Biochemist: The target is a DUF2190 family protein from Gammaproteobacteria, possibly one domain of it: MAKNYVSTGSQHTFVAPAGGVTSGKPVKIGALTVVPLESAAAGEEFSGALGGVWLLPCDTALTLGAAVKWDGAKLVADTTKDADDFGKLLSGGASGYAEALIVQ

The starting nanobody, numbered sequentially, is: QVQLQESGGGLVQAGGSLRLSCAASGSISSISVMGWYRQAPGKEREFVATISSLGLPNYADSVKGRFTISRDNAKNTVYLQMNSLKPEDTAVYYCAVLEPSGGGGYRIEYYWGQGTQVTVSS

The two are predicted to dock like this:
Amino acid sequence: MAKNYVSTGSQHTFVAPAGGVTSGKPVKIGALTVVPLESAAAGEEFSGALGGVWLLPCDTALTLGAAVKWDGAKLVADTTKDADDFGKLLSGGASGYAEALIVQ
Amino acid sequence: QVQLQESGGGLVQAGGSLRLSCAASGSISSISVMGWYRQAPGKEREFVATISSLGLPNYADSVKGRFTISRDNAKNTVYLQMNSLKPEDTAVYYCAVLEPSGGGGYRIEYYWGQGTQVTVSS
């Protein structure tokens, strides 16, 4: 029986980086992909999701199963320079939005 | 059922501005996306801009920097501020509500407005 279990790891408390965080808008914390569950100013604590499926703006050319990054405004191809790792699409982006799975 | 009422179209000179509005009545989900699409004569309907209930926008490259989408969740109303209009922006502009399929987003259900004509003269 493992005695070192803490949580599922589905969410965690973080300190907001410079510029703060906005609820529902992906942010990178170190190597982690995080979606804030609440907005917070820089230096304030917030709860962030470390997994799950998120409805986000997306390049219209991307399709189901594509590996994606976050460029600060939308999901983009994983070959995009200077964008943050995010995960993979569970829908196409043709509508301008997609469902995207966080993949750490 | 969702019903959409568009307004704000018209005739404007190149370089001018217009503001489109679209109010949704009926039930829309908390994860609905609202947006604008346009269809010029002889062309297919194309994506212009979308915005989620969280206020996260997306824009077609051809309008980015000139158009601004915004949303009032309390009124279920989406707005499109169109600046620096060009003759190429001439089209019927359709308001839409997009409903993801609730965990299988490979199907998006669209609810469309009747459209409003935007004409940009040179």
């Amino acid at each position: 029986m493992a005695k070192n279990y803490v949580s599922t790891g589905s969410q965690h408390t973080f300190v907001a980086p410079a510029g703060g965080v906005t609820s529902g808008k992906p942010v990178k914390i170190g190597a982690l992909t995080v979606v804030p569950l609440e907005s917070a100013a820089a230096g304030e604590e917030f709860s962030g999701a470390l997994g799950g499926v998120w409805l986000l703006p997306c390049d219209t050319a991307l399709t189901l199963g594509a590996a994606v990054k976050w460029d600060g405004a939308k999901l983009v191809a994983d070959t995009t320079k200077d964008a943050d790792d995010f995960g993979k699409l569970l829908s196409g982006g043709a509508s301008g939005y997609a469902e995207a799975l966080i993949v750490q | 059922q969702v019903q959409l009422q568009e307004s704000g179209g018209g005739l404007v000179q190149a370089g001018g501005s217009l503001r489109l509005s679209c109010a949704a009545s009926g039930s829309i989900s908390s994860i609905s996306v609202m947006g604008w699409y346009r269809q010029a004569p002889g062309k297919e309907r194309e994506f212009v801009a979308t915005i989620s209930s969280l206020g996260l926008p997306n824009y077609a490259d051809s309008v980015k920097g000139r158009f601004t989408i915004s949303r009032d969740n309390a009124k279920n109303t989406v707005y499109l501020q169109m600046n620096s209009l060009k003759p190429e922006d001439t089209a019927v502009y359709y308001c839409a509500v997009l409903e993801p399929s609730g965990g299988g987003g490979y199907r998006i259900e669209y609810y469309w407005g009747q459209g409003t004509q935007v004409t940009v003269s040179s």

Structural biologist: All structures and binding changes here are computed, and none is confirmed by measurement.

Biochemist: Does T50R, in the binder's CDR2, weaken binding?

Structural biologist: Yes, predicted binding is far weaker. The threonine rests against target Y97, while the arginine candidate has no reliable binding mode. A long, charged side chain probably fits poorly there. The starting design remains our reference.

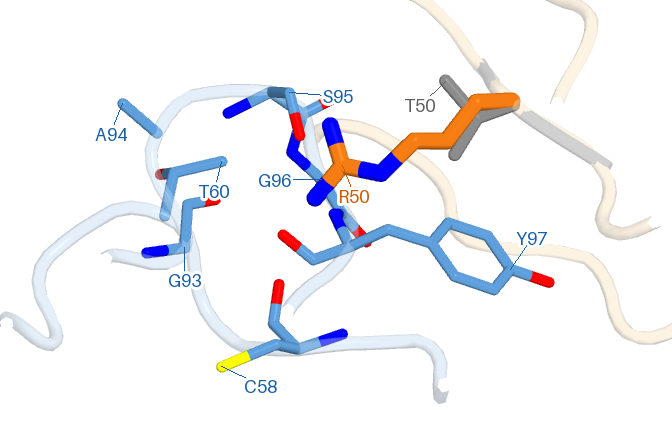
T50R overlaid on the earlier pose near target S95, G96 and Y97, with the old side chain gray, the new one orange and target residues blue. Throughout, dashed lines are the polar contacts of just the one model drawn; the discussion ignores those that don't recur across predictions.

Biochemist: Is T50D with L98W a gain of affinity?

Structural biologist: No, predicted affinity drops sharply. Binder T50 and CDR3's L98 touch target Y97 and S95, respectively, and the candidate cannot be placed confidently. Burying a charge or crowding in a tryptophan could each be responsible.

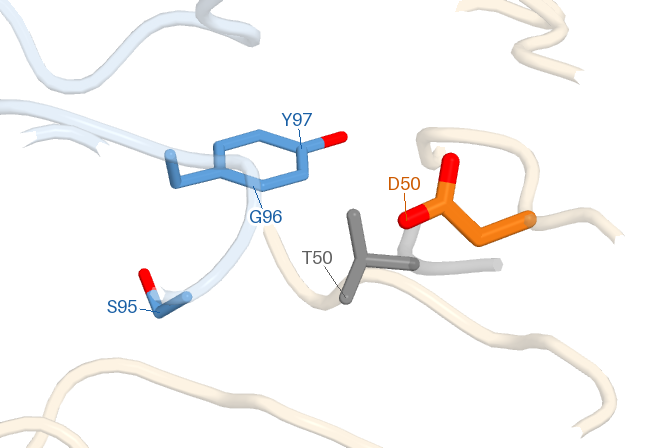
T50D near target S95, G96 and Y97.

Biochemist: After S52I and E109K, does the binder attach better?

Structural biologist: Yes, it is predicted to. In CDR2, position 52 trades its hydrogen bonds and packing with target Y97 for packing on target L55. Target Y97 also loses binder T50's contact and binder L56's backbone hydrogen bond, but gains binder L98. Position 109 in CDR3 makes no lasting contact either way. Pairing isoleucine with leucine plausibly helps, though the edits aren't separated. This becomes the reference.

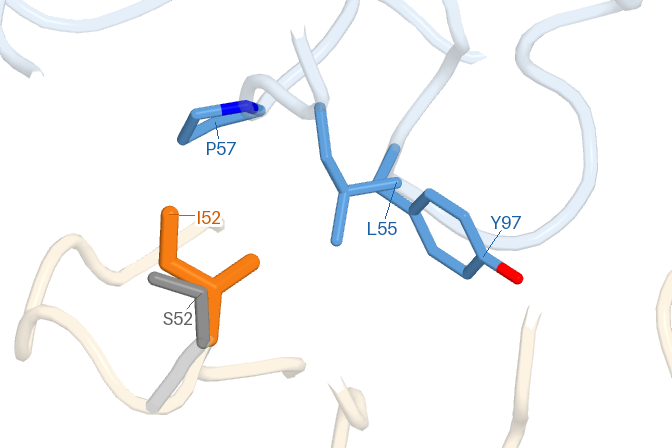
S52I with target L55, P57 and Y97.

Biochemist: How would I31P with Y110L change the interaction?

Structural biologist: It would weaken it, by prediction. In CDR1, proline sits against target L55, which the isoleucine only grazes, while in CDR3, leucine loses the tyrosine's contact with target S95. Proline might distort its loop, but either edit could carry the cost.

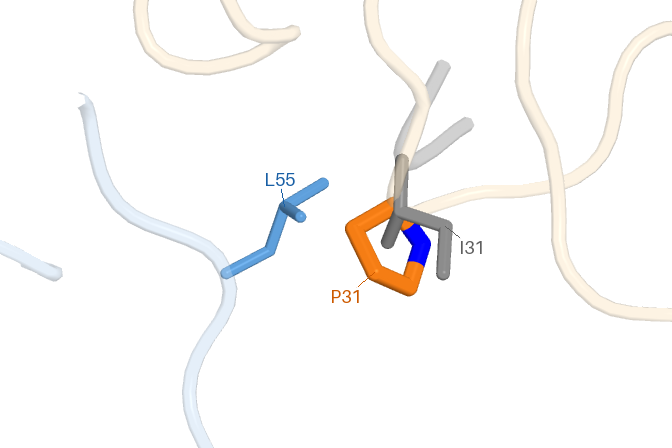
I31P beside target L55.

Biochemist: Tell me what Y110Q alone does to affinity.

Structural biologist: It raises predicted affinity, and we carry it forward. Glutamine also gives up the contact with target S95, so the tyrosine's packing appears dispensable. Nothing new forms, and the contacts don't explain the gain.

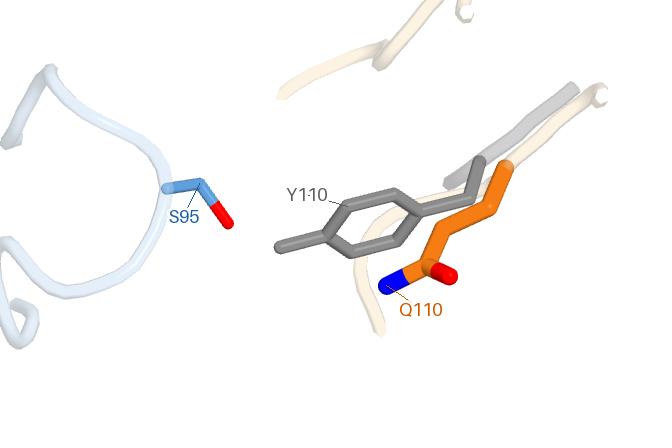
Y110Q near target S95.

Biochemist: What happens to binding with P100V and Y106R, both in CDR3?

Structural biologist: It is expected to stay put. Valine only brushes target L55, where proline packs, and binder S101 loses its backbone hydrogen bond to target E99. Position 106 has no stable contact before or after. Those losses seem affordable or offset, and the reference stands.

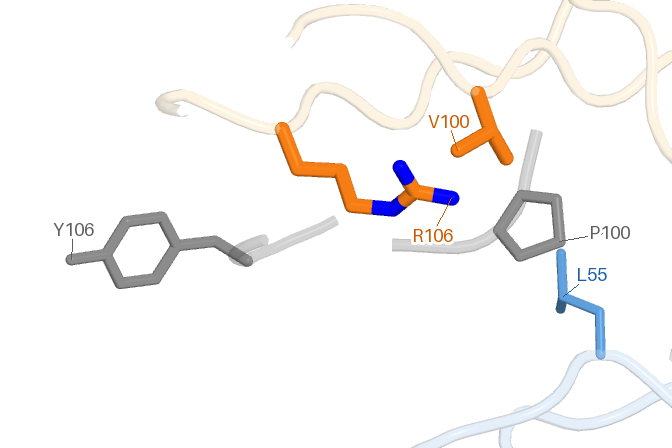
P100V and Y106R, with the old binder overlaid on the new pose, and target L55.

Biochemist: Do I31Y and G103P make it a weaker binder?

Structural biologist: Yes, much weaker in the prediction. Tyrosine 31 skims target L55 just as isoleucine does, and proline 103 loses glycine's faint contact with target E99. Binder P100's packing on target L55 and binder S101's backbone hydrogen bond to target E99 disappear, while framework K64 comes near the like-charged target K74. Proline may bend CDR3 unfavorably, but it isn't tested alone.

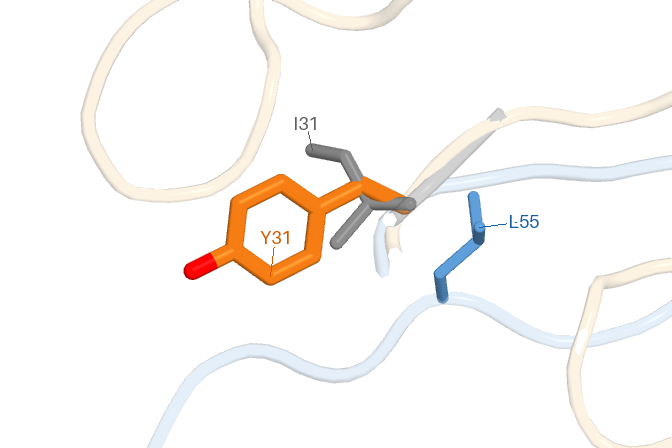
I31Y beside target L55.

Biochemist: Does I52L with S101P gain affinity?

Structural biologist: No, computed affinity falls. Leucine 52 extends its contact from target L55 to target L56 and P57, and the binder's own L56 gains target K25. But in CDR3, proline has neither serine's hydroxyl nor its backbone NH, and the hydrogen bonds to target E99 vanish. That loss may outweigh the added packing.

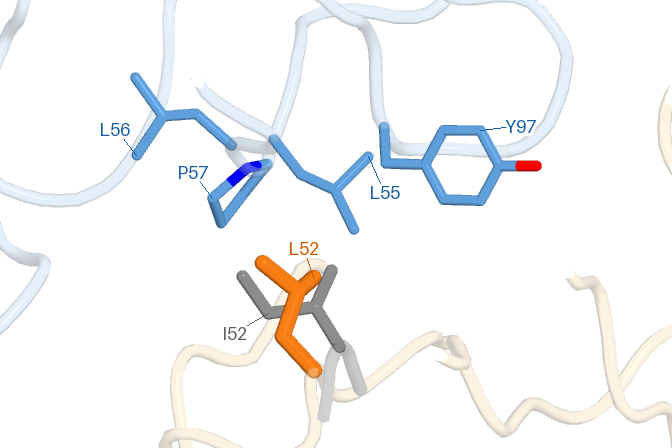
I52L with target L55, L56, P57 and Y97.

Biochemist: Does it attach better after N58D and P100Y?

Structural biologist: No, far less well in the model, with no trustworthy pose. In CDR2, N58 lies against target P57 and hydrogen-bonds to the backbone of target C58 and G96. Aspartate has a similar shape but lacks the amide's hydrogen-bond donor. That is a plausible cause, as is tyrosine's bulk where binder P100 meets target L55.

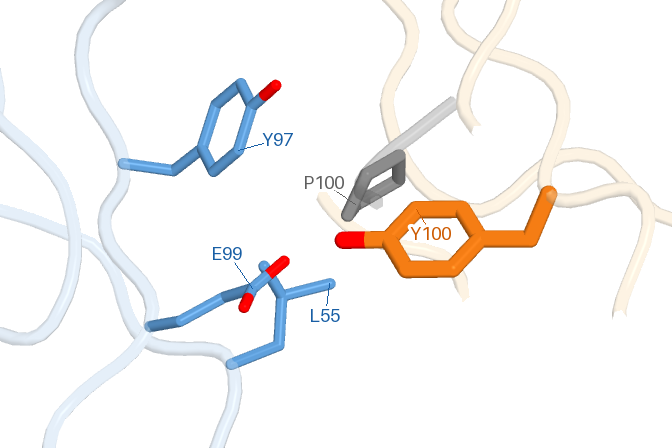
P100Y overlaid on the earlier pose near target L55, Y97 and E99.

Biochemist: How would T50V, P57Q and Y106R together change the interaction?

Structural biologist: They are predicted to strengthen it, giving a new reference. Threonine 50 by now only grazes target S95 and G96, whereas valine packs against that glycine. Binder position 57 stays in marginal contact with target P57 and A73, and 106 still has no steady partner. Binder I52 gains target L56 and P57, and binder L56 gains target L56, though binder L54 leaves target G24. Swapping a hydroxyl for a methyl may help CDR2 settle, but the three edits share the credit.

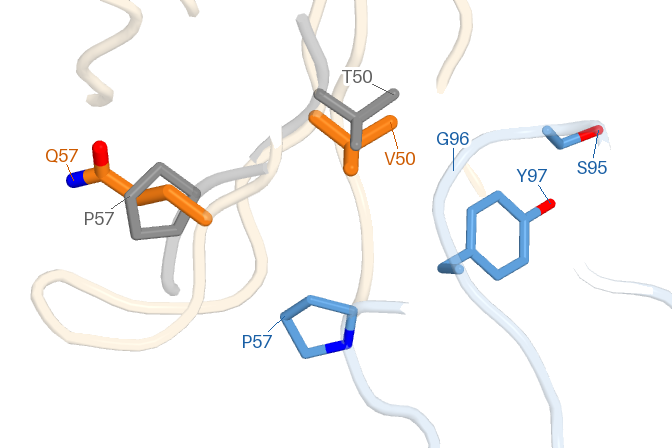
T50V and P57Q with target P57, S95, G96 and Y97.

Biochemist: Tell me what V50T with Q110P does to affinity.

Structural biologist: It lowers predicted affinity a great deal. Position 50 shifts from target G96 to Y97, and the packing just gained by binder I52 and L56 is lost. That fits a preference for valine, although proline 110, with no steady target contact in either form, could disturb CDR3's backbone.

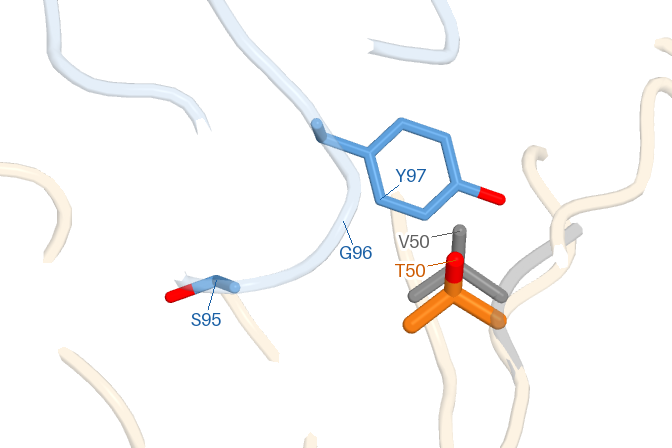
V50T near target S95, G96 and Y97.

Biochemist: What happens to binding in the V33Y, I52V candidate?

Structural biologist: It is expected to go down steeply. In CDR1, tyrosine keeps valine's contacts with target L55 and Y97 and adds a hydrogen bond to the backbone of that leucine. Binder Q110 gains one to target Y97. But the shorter valine 52 gives up packing on target L55, L56 and P57, only brushing the proline, while binder V50 loses target G96 and binder L56 loses target L56. The new hydrogen bonds apparently cannot make up for the poorer fit.

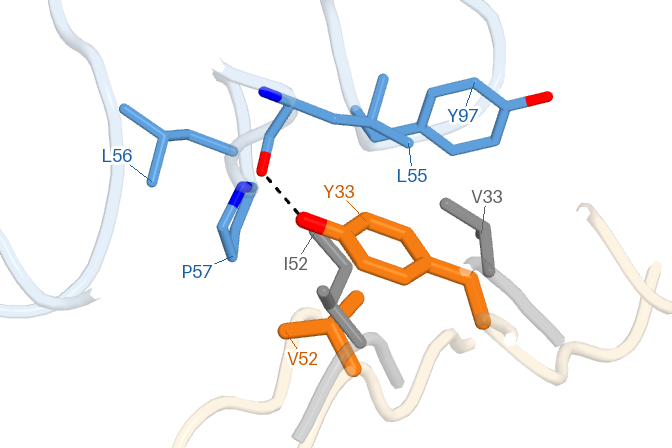
V33Y and I52V with target L55, L56, P57 and Y97.

Biochemist: Do S32D and L56M weaken binding?

Structural biologist: No, predicted binding is essentially unchanged. In CDR2, methionine covers the same target residues as leucine: K25, L56, P57 and W70. In CDR1, aspartate 32 just reaches target L55, where serine has no regular contact. Either hydrophobic side chain seems to serve at 56, and we keep the reference.

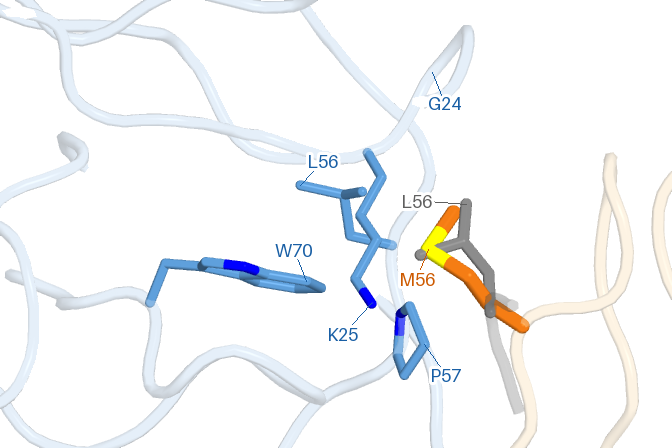
L56M among target G24, K25, L56, P57 and W70.

Biochemist: Is I52F a gain-of-affinity edit?

Structural biologist: No, computed affinity is about the same. The ring keeps target L55, L56 and P57 and adds Y97. Binder I108 gains target L55, and binder Q110 hydrogen-bonds to target Y97. Meanwhile binder V33, V50 and L56 lose target Y97, G96 and L56, respectively. The extra bulk seems only to redistribute contacts, so isoleucine stays.

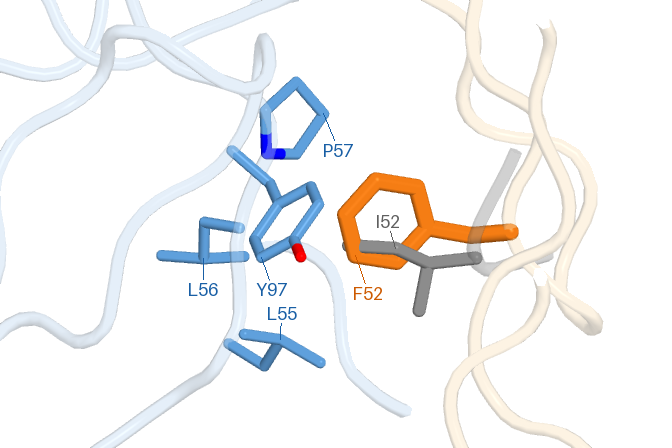
I52F with target L55, L56, P57 and Y97.

Biochemist: With I52L and N58F, does it attach better?

Structural biologist: No, it is predicted to attach far less well, and no convincing pose emerges. Leucine 52 reaches the same target patch as isoleucine in an earlier candidate, so I suspect position 58 more. Phenylalanine is bulky and cannot replace asparagine's hydrogen bonds to the backbone of target C58 and G96.

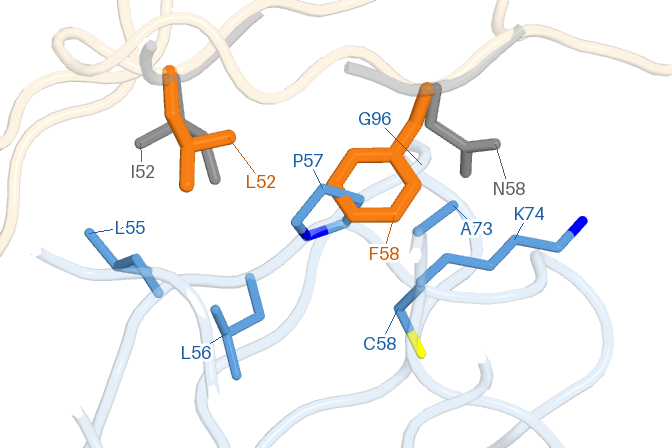
N58F and I52L overlaid on the earlier pose near target L55, P57, C58 and G96.

Biochemist: How would L54G with P100V change the interaction?

Structural biologist: It would strengthen it in the model, and both edits join the reference. Neither old residue holds a steady contact at this stage. Glycine 54 makes none either, and valine 100 only skims target L55. Binder V50 moves from target G96 to Y97, and binder L56 loses target L56. These contacts don't explain the gain, though glycine might ease the CDR2 turn.

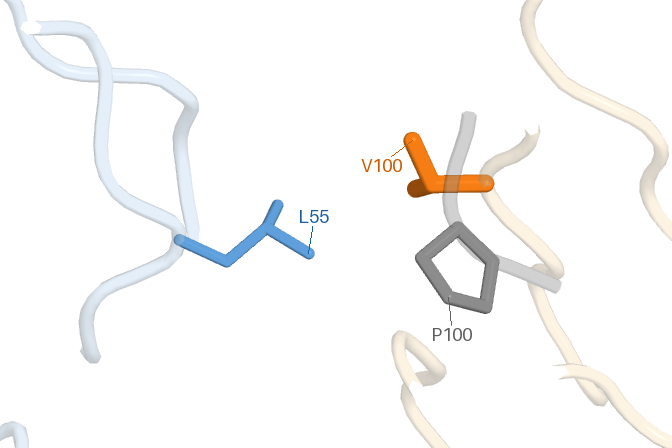
P100V beside target L55.

Biochemist: Tell me what V50N does to affinity.

Structural biologist: It lowers predicted affinity drastically. Valine sits against target Y97, and with asparagine the complex has no dependable pose. Since this edit comes alone, it suggests that even a small, neutral amide is a poor substitute for the compact, branched shape that valine and threonine share.

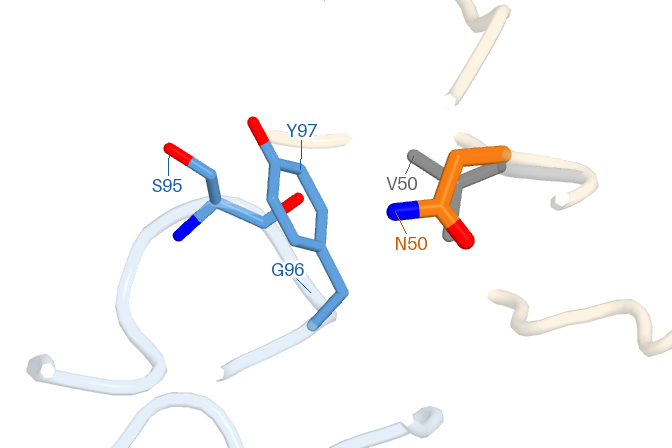
V50N overlaid on the earlier pose near target S95, G96 and Y97.

Biochemist: What happens to binding with I31M and N58E?

Structural biologist: It is expected to fall heavily, again without a credible pose. Binder I31 hardly meets target L55, whereas binder N58 bonds to the backbone of target C58 and G96. Glutamate is longer, charged and unable to donate hydrogen bonds, making it the likelier cause, though the pairing leaves that unproven.

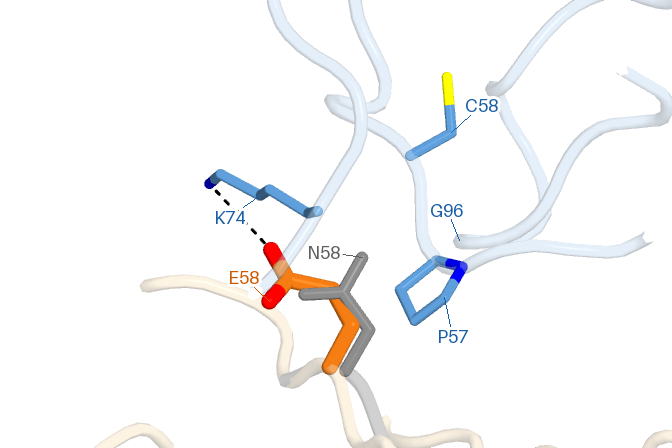
N58E near target P57, C58, K74 and G96.

Biochemist: Which design comes out best overall?

Structural biologist: The reference carrying T50V, S52I, L54G, P57Q, P100V, Y106R, E109K and Y110Q. It is predicted to bind far better than the start, with a confidently modelled interface: QVQLQESGGGLVQAGGSLRLSCAASGSISSISVMGWYRQAPGKEREFVAVIISGGLQNYADSVKGRFTISRDNAKNTVYLQMNSLKPEDTAVYYCAVLEVSGGGGRRIKQYWGQGTQVTVSS

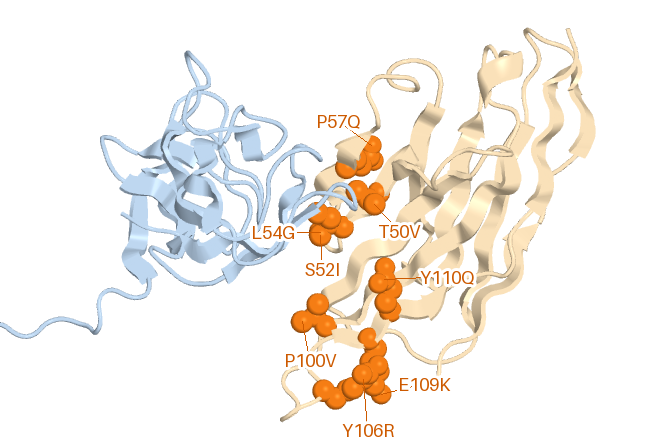
The final complex, with the target pale blue, the binder pale orange and side chains that differ from the start as orange spheres.

Biochemist: So what does this target want from a binder?

Structural biologist: The predictions favor hydrophobic cover for the target's strand residues L55, L56, P57 and Y97, with polar groups meeting the nearby backbone. Binder V33, V50 and L98 gather around target Y97. Position 50 does best compact and branched, with valine in the best design. Position 52 suits isoleucine or phenylalanine, and 56 leucine or methionine, against target K25 and P57.

They also favor keeping binder N58 for its hydrogen bonds to target C58 and G96. Every candidate replacing it loses its pose, although each carries a second edit. The framework contributes too, untested by any edit: Y37 hydrogen-bonds to the backbone of target S95, and F47 lies against target T60, S95 and G96. At binder position 110, glutamine is preferred over tyrosine despite making less contact.

The predictions argue against arginine or asparagine at binder position 50. Less firmly, because the edits come in pairs, they discourage aspartate there, shortening 52 while enlarging 33, and new prolines in CDR1 or CDR3.